Side chain changes in a minibinder against a bacterial RNA-binding protein

The target, an RNA-binding protein from bacteria or one domain of it, has this sequence: MSRHFFIDAYNVIRSSDRLSLGPLDQQREKLLSFVEYVLASGSSRTAATIVFDGKPGRFLPRPRPRIRIIFSVDKDADTILKNLIDDLRYPQTAVVVTNDRAIQKWVRGAKASVLSCKEFLSIKKKTSPAQPSDKIDPMAANTITKDLEKIWLKKK

The starting design is a 66-residue minibinder with three helices: SEEEELEEAKRMAFDLFYMFLGFYDDPDVERVFEEFADDVLKRFSGEIREKAREALDLIRRFMRRQ

Modelled complex:
Amino acid sequence: MSRHFFIDAYNVIRSSDRLSLGPLDQQREKLLSFVEYVLASGSSRTAATIVFDGKPGRFLPRPRPRIRIIFSVDKDADTILKNLIDDLRYPQTAVVVTNDRAIQKWVRGAKASVLSCKEFLSIKKKTSPAQPSDKIDPMAANTITKDLEKIWLKKK
Amino acid sequence: SEEEELEEAKRMAFDLFYMFLGFYDDPDVERVFEEFADDVLKRFSGEIREKAREALDLIRRFMRRQ
Repeated sequence: MSRHFFIDAYNVIRSSDRLSLGPLDQQREKLLSFVEYVLASGSSRTAATIVFDGKPGRFLPRPRPRIRIIFSVDKDADTILKNLIDDLRYPQTAVVVTNDRAIQKWVRGAKASVLSCKEFLSIKKKTSPAQPSDKIDPMAANTITKDLEKIWLKKK
Repeated sequence: SEEEELEEAKRMAFDLFYMFLGFYDDPDVERVFEEFADDVLKRFSGEIREKAREALDLIRRFMRRQ
């Protein structure tokens, strides 16, 4: 059976030093990239719904076929998550990612599974938390970024 | 439009670079990178695809030094 992650976005972001660095739109993009990687590493039938509390602002990410994005706008993310799980025909295929203990209890009562944000972040983490650039030279990363930018500016 | 396609290709290439920076020590990263790289190249054609190929090759060289 396919699995579906239902993710409390800012709960996950705040649980990770790497994801929480930088401006909000970068944080959102890094979370999308992390989730996309997790899905690509697993079964092709695995999907995710990411719930952001609040409004999108100027955030306009590229579409990703197996990732659905929801902004709560005038509601809170907890309400959106509960409604999503209540609407499921087969809640046993759902995994809700949150640190909120009340939501975790509710989710288990609804016959869905729970991961804490750190458990979810650990799915693909092999090393202990590292300082930025512990294993990657920041000068080399900067050089690649600049070289990548130049590729798109070239004319024939 | 061609300008919109170029920006999309650029964004997808940078997404792959940022994915590597986040997962450089994961054993799956090269396999996942190559799967997404194939998708990028299939999505675009002509000059845009060649720019995307150049970007992906640059990222590959960086990845191999890790």

The site has two main parts. One is a target helix bearing Phe34, Tyr37 and Ala40, which meets the end of the binder's first helix, the following loop and the second helix. The other is the target's C-terminal stretch, where Ile136, Ile144, Leu148, Ile151 and Trp152 face the binder's first and third helices. Target loops add positive charges, including Arg62, Lys124 and Lys154. All structures and binding outcomes here are computed predictions, and none comes from an experiment.

Trial 1. With leucine in place of Phe23 in the binder's first helix, predicted binding is reduced relative to the starting design. The phenylalanine lies against the target's Phe34 and Tyr37, whereas the leucine variant cannot be placed on the target with confidence. Leucine is also hydrophobic, so the loss suggests that these aromatic neighbours need a larger, flatter partner. Phe23 stays.

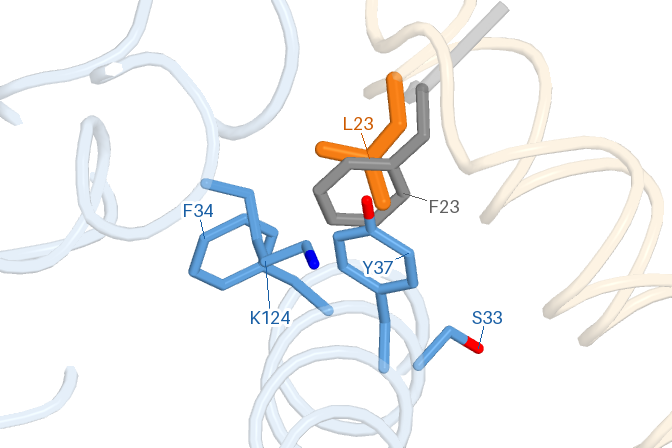
Leucine replacing Phe23 near the target's Phe34 and Tyr37, with the old side chain gray, the new one orange and target residues blue. These views use one predicted model apiece and draw its polar contacts as dashes; the description keeps to bonds found in a majority of the models.

Trial 2. Aspartate in place of Arg11, also in the first helix, reduces predicted binding. The arginine only grazes the target's Arg62, and the aspartate keeps no consistent contact, although the binder's Gln66 now reaches the target's Ile136. An acid near Arg62 might seem attractive, but no salt bridge forms. These contacts do not explain the loss, and the substitution is dropped.

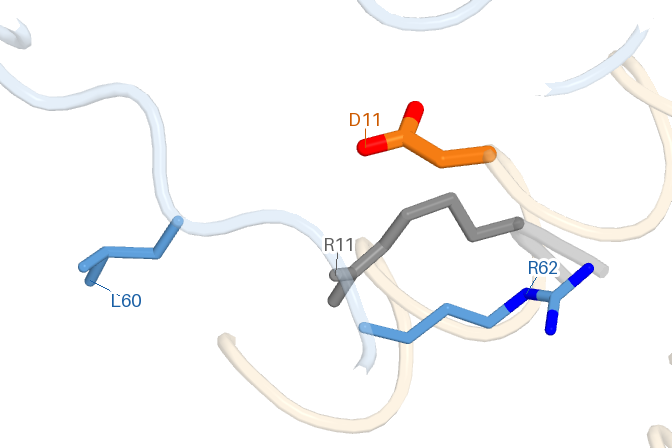
Aspartate replacing Arg11, with the target's Leu60 and Arg62.

Trial 3. Glutamine goes in place of Leu6 in the first helix and leucine in place of Val29 in the second, and predicted binding is reduced. Gln6 still rests on the target's Trp152 and adds a hydrogen bond to its backbone. Leu29 leans on the target's Tyr37, but the backbone hydrogen bond that Val29 made to it is gone. The binder's Ala13 and Val32 also lose contact with the target's Trp152 and Ala40, respectively. Either substitution could be responsible, and neither is kept.

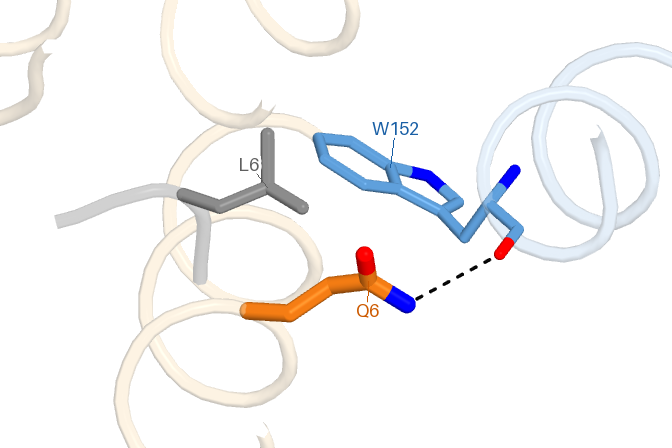
Glutamine replacing Leu6 beside the target's Trp152.

Trial 4. Predicted binding is reduced with methionine in place of Phe23. As with leucine, the model finds no reliable arrangement for the complex. A flexible hydrophobic chain does not appear to stand in for a rigid ring against the target's Phe34 and Tyr37, so the starting design remains the best so far.

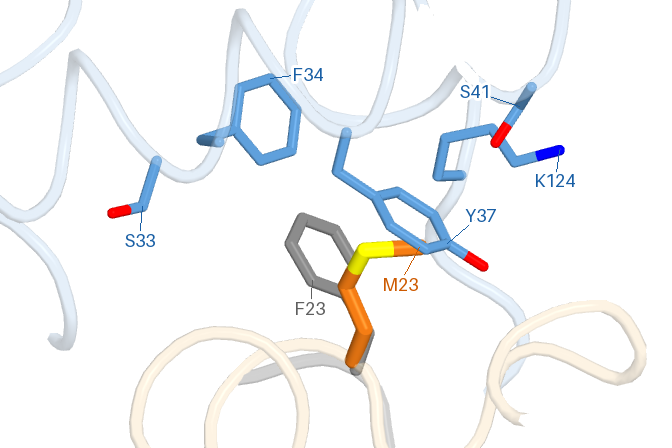
Methionine replacing Phe23, laid onto the earlier design's pose, with target residues including Phe34 and Tyr37.

Trial 5. Glutamate in place of Asp25, in the loop after the first helix, improves predicted binding. The aspartate sits against the target's Thr127, while the glutamate lightly brushes the target's Pro129, Ser133 and Asp134. The charge is the same and the side chain is one carbon longer. It may fit more comfortably beside this target loop, but such faint contacts offer no clear explanation. Glu25 becomes part of the best design so far.

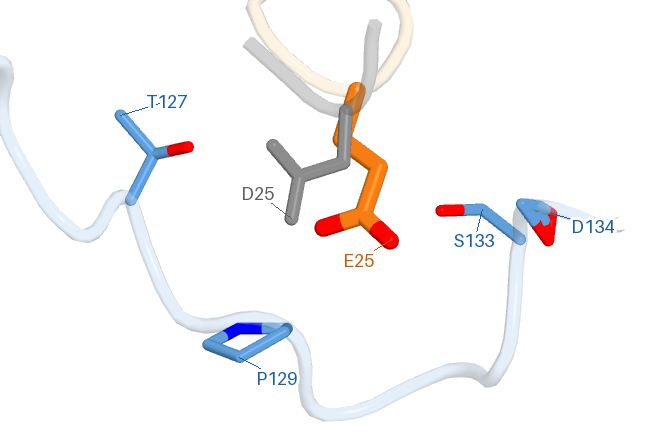
Glutamate replacing Asp25, with the target's Thr127, Pro129, Ser133 and Asp134.

Trial 6. With asparagine in place of Met19 in the first helix, predicted binding is greatly reduced. Methionine lies against the ring of the target's Tyr37, and without it the binder's placement becomes uncertain. A short polar amide probably cannot supply the nonpolar surface that this ring needs. Met19 is retained.

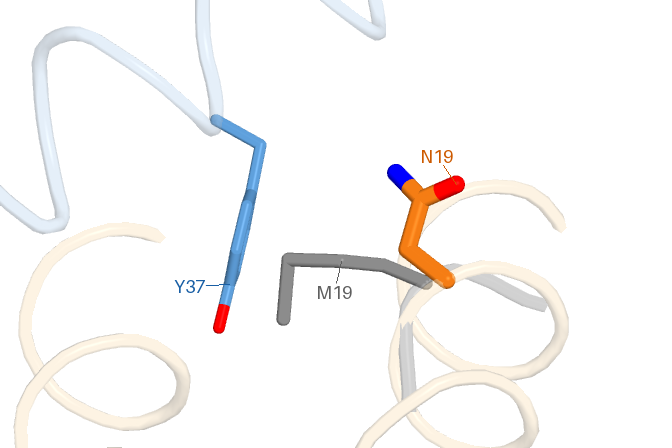
Asparagine replacing Met19, laid onto the earlier design's pose beside the target's Tyr37.

Trial 7. Serine in place of Leu6 leaves predicted binding reduced. Leucine's side chain contact with the target's Trp152 gives way to a hydrogen bond from the binder's backbone. That bond apparently does not make up for the lost hydrophobic cover, and serine is set aside.

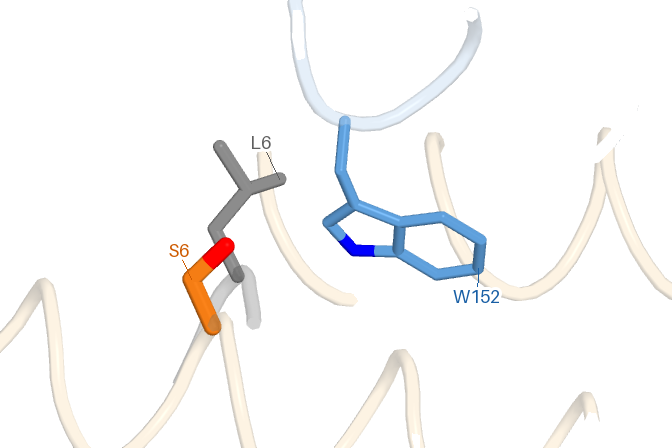
Serine replacing Leu6 next to the target's Trp152.

Trial 8. Predicted binding is reduced when tyrosine goes in place of Phe36 in the second helix. Both rings lie against the target's Glu36 and Ala40, and the added hydroxyl gains no hydrogen bond to the target. Farther away, the binder's Tyr24 gains a hydrogen bond to the target's Lys135 backbone, while the binder's Met12, Phe23 and Leu58 lose their respective contacts with the target's Arg62, Lys124 and Ile144. The hydroxyl may shift the fit, though the local contacts do not show how. Phe36 stays.

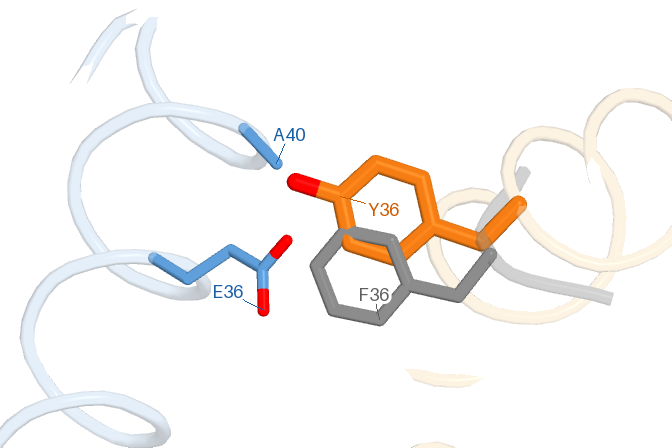
Tyrosine replacing Phe36, with the target's Glu36 and Ala40.

Trial 9. Glutamine in place of Ala9, in the first helix, sharply reduces predicted binding. Alanine's methyl group touches the target's Trp152, and the glutamine variant has no dependable modelled position. There is probably too little room for a long polar side chain so close to the tryptophan, and alanine is kept.

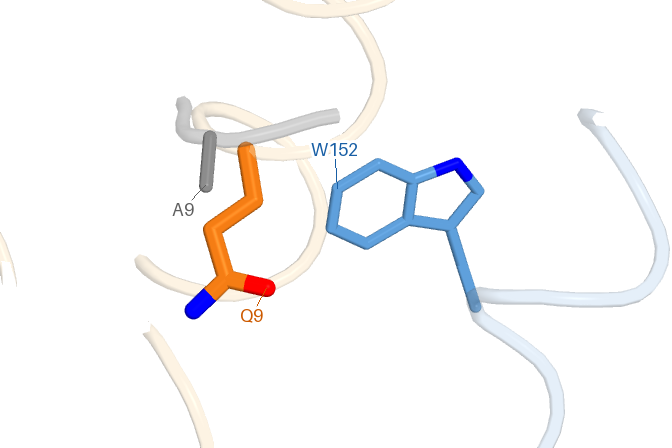
Glutamine replacing Ala9, laid onto the earlier design's pose near the target's Trp152.

Trial 10. The third helix receives arginine in place of Glu54 and tyrosine in place of Ala55, and predicted binding is greatly reduced. Beforehand, Glu54 rests on the target's Ile151 and Ala55 on its Trp152. Afterwards, the model cannot confidently locate the binder. Tyrosine may crowd the tryptophan, and arginine may be repelled by the target's nearby lysines, but the trial cannot separate these effects. Both substitutions are discarded.

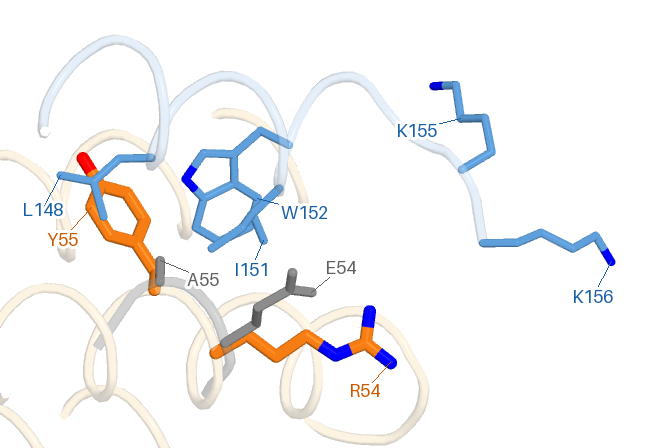
Arginine replacing Glu54 and tyrosine replacing Ala55, with target residues including Ile151, Trp152 and Lys155.

Trial 11. With tryptophan in place of Phe17 in the first helix, predicted binding is reduced. The larger ring preserves the contacts with the target's Ile144 and Leu148, reaches its Ala141 and hydrogen bonds to its Thr145. Meanwhile, the binder's Met12 loses touch with the target's Arg62. The extra bulk or the polar ring nitrogen may suit this largely hydrophobic patch poorly despite the added contacts. Phenylalanine stays.

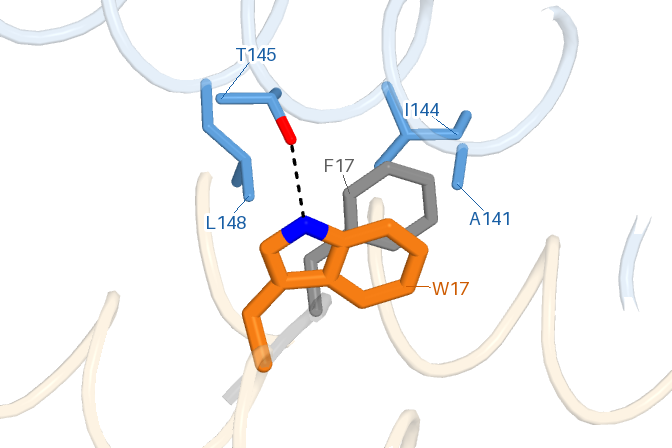
Tryptophan replacing Phe17 among the target's Ala141, Ile144, Thr145 and Leu148.

Trial 12. Tyrosine in place of Phe17 also reduces predicted binding. It keeps the contacts with the target's Ile144 and Leu148 and hydrogen bonds to the target's Thr145 and Ala141 backbone, while the binder's Phe23 and Val32 lose contact with the target's Lys124 and Ser41, respectively. Polar groups give up water on entering an interface, so new hydrogen bonds need not bring a net gain. Both trials at this position suggest that a plain nonpolar ring fits better, and Phe17 remains.

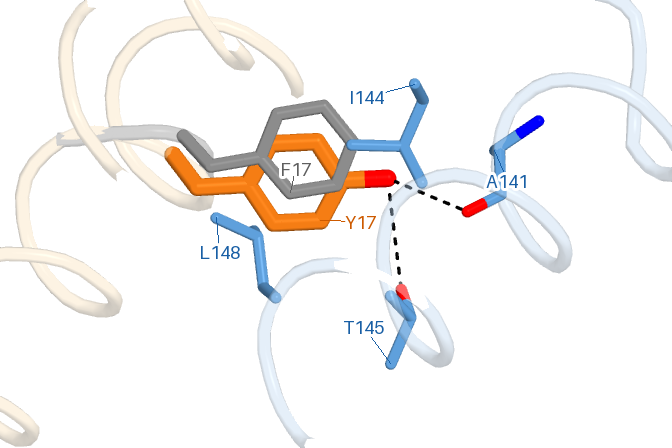
Tyrosine replacing Phe17 among the target's Ala141, Ile144, Thr145 and Leu148.

Trial 13. Predicted binding is improved with phenylalanine in place of Leu6. The ring keeps leucine's contact with the target's Trp152 and extends to its Lys154. Elsewhere, the binder's Gly22 gains a backbone hydrogen bond to the target's Thr127, and the losses include the salt bridge from the binder's Lys10 to the target's Glu149. Taken with the serine result, this suggests that position 6 rewards broad hydrophobic cover of the tryptophan. Phe6 joins Glu25 in the best design so far.

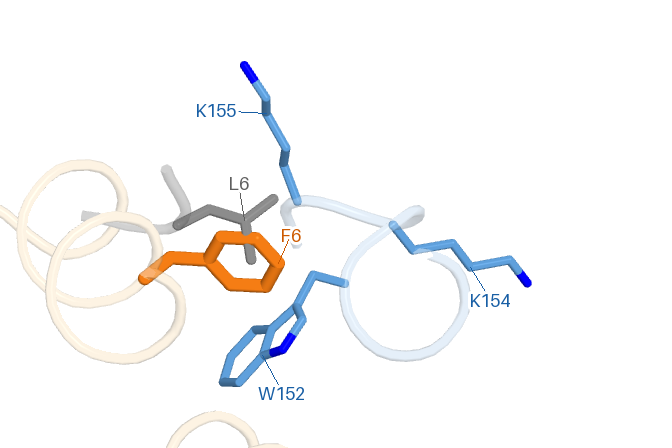
Phenylalanine replacing Leu6, with the target's Trp152, Lys154 and Lys155.

Trial 14. Arginine in place of Lys51, in the third helix, leaves predicted binding essentially unchanged. Both residues lie against the target's Trp152 and hydrogen bond to its Ile151 backbone. Arginine trades packing against the target's Ile151 for packing and a hydrogen bond at its Lys154. Salt bridges also appear from the binder's Arg11 to the target's Glu29 and from the binder's Glu54 to the target's Lys154, with no evident benefit. Either long, positive side chain seems to serve, and lysine is retained.

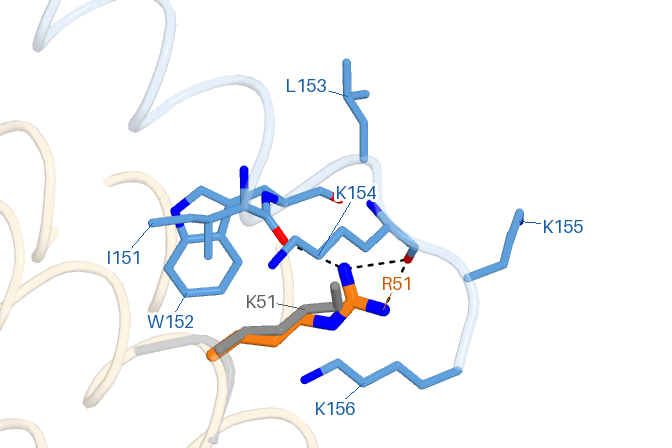
Arginine replacing Lys51, with target residues including Ile151, Trp152 and Lys154.

Trial 15. With threonine in place of Tyr18 in the first helix and serine in place of Ala55 in the third, predicted binding is improved. Tyr18 only skims the target's Thr145, and Thr18 makes no lasting contact. Ser55 stays small and turns alanine's nonpolar contact with the target's Trp152 into a hydrogen bond. The binder's Ala13 and Ala52 also settle against that tryptophan, and its Glu7 forms a salt bridge with the target's Lys154. A closer fit around the tryptophan is a plausible cause, but neither substitution is tested alone. Both are carried forward.

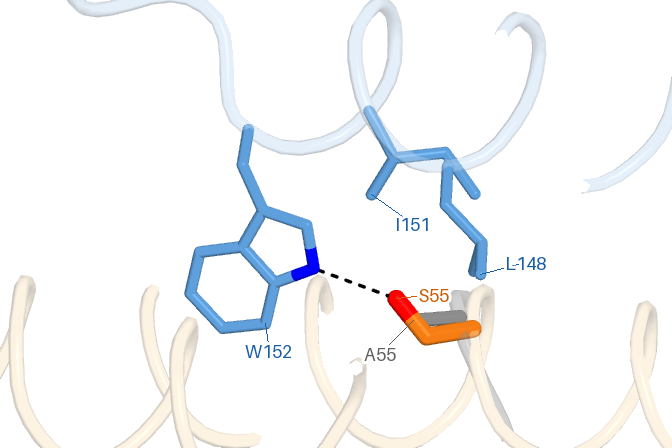
Serine replacing Ala55, with the target's Leu148, Ile151 and Trp152.

Trial 16. Aspartate in place of Arg11, now on the updated design, greatly reduces predicted binding. Here the arginine hydrogen bonds to the backbone of the target's Leu60, and aspartate again finds no stable partner. The salt bridge from the binder's Glu3 to the target's Lys154 also disappears, as does the contact between the binder's Gln66 and the target's Ile136. A short acid near the target's Glu29 may be unfavorable in both trials, and losing the hydrogen bond could explain the larger cost this time. Arg11 stays.

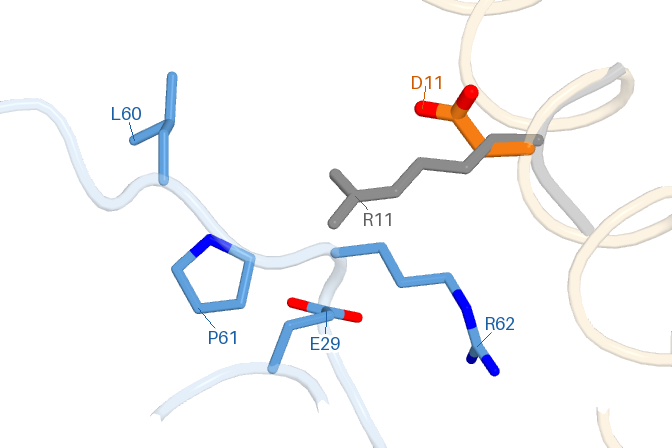
Aspartate replacing Arg11, with the target's Glu29, Leu60, Pro61 and Arg62.

Trial 17. Tryptophan goes in place of Gly22 in the first helix and glutamate in place of Asp28 in the second, and predicted binding is about the same. Position 22 exchanges its backbone hydrogen bonding with the target's Thr127 for contact with the target's Arg18, Leu19 and Phe34. Glu28 gives up the salt bridge to the target's Lys124 and only just reaches its Tyr37 and Ser41. The binder's Asp15 and Asp26 also lose their salt bridges to the target's Arg62 and Lys124, respectively. New packing may offset the lost polar contacts, though the separate effects are unknown. Neither substitution is kept.

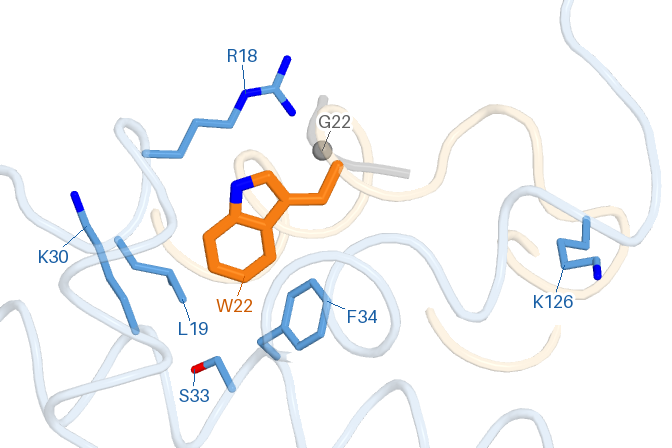
Tryptophan replacing Gly22, with target residues including Arg18, Leu19 and Phe34.

The best design overall comes from trial 15 and carries Phe6, Thr18, Glu25 and Ser55. Its interface is modelled with confidence, and its predicted binding is greatly improved over the start.

Final sequence: SEEEEFEEAKRMAFDLFTMFLGFYEDPDVERVFEEFADDVLKRFSGEIREKARESLDLIRRFMRRQ

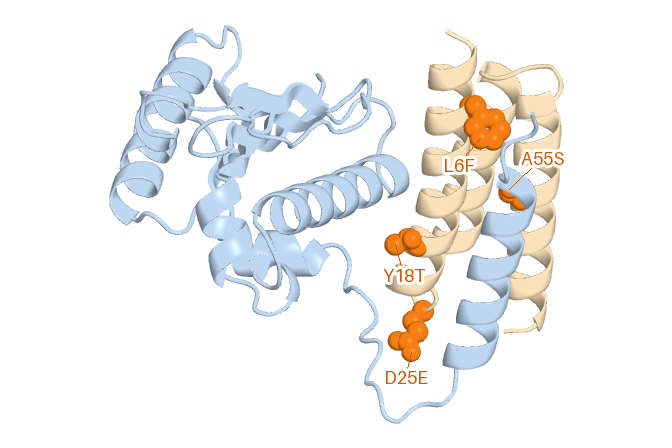
The final complex, with the target pale blue, the binder pale orange and the side chains that differ from the start shown as orange spheres.

Against this target, the predictions favor a close enclosure of its Trp152. On the binder, that means an aromatic ring at position 6, small residues at 9 and 55, and lysine or arginine at 51. Serine at 55 is supported only together with threonine at 18. The target's Phe34 and Tyr37 favor phenylalanine at binder position 23, with methionine at 19 covering Tyr37. Phenylalanine is also preferred at binder positions 17, against the target's Ile144 and Leu148, and 36, against its Glu36 and Ala40. The binder's Phe14, Leu21, Leu58, Ile59 and Phe62 complete the modelled hydrophobic surface, although no trial tests them.

Around the edges, the predictions favor arginine over aspartate at binder position 11 and glutamate over aspartate at 25, and the final model pairs binder acids with the target's Arg62, Lys124, Lys154 and Lys155. They argue against short polar residues at binder positions 6 and 19, bulk at 9, leucine or methionine at 23, and rings bearing polar groups at 17 and 36, even where these add hydrogen bonds.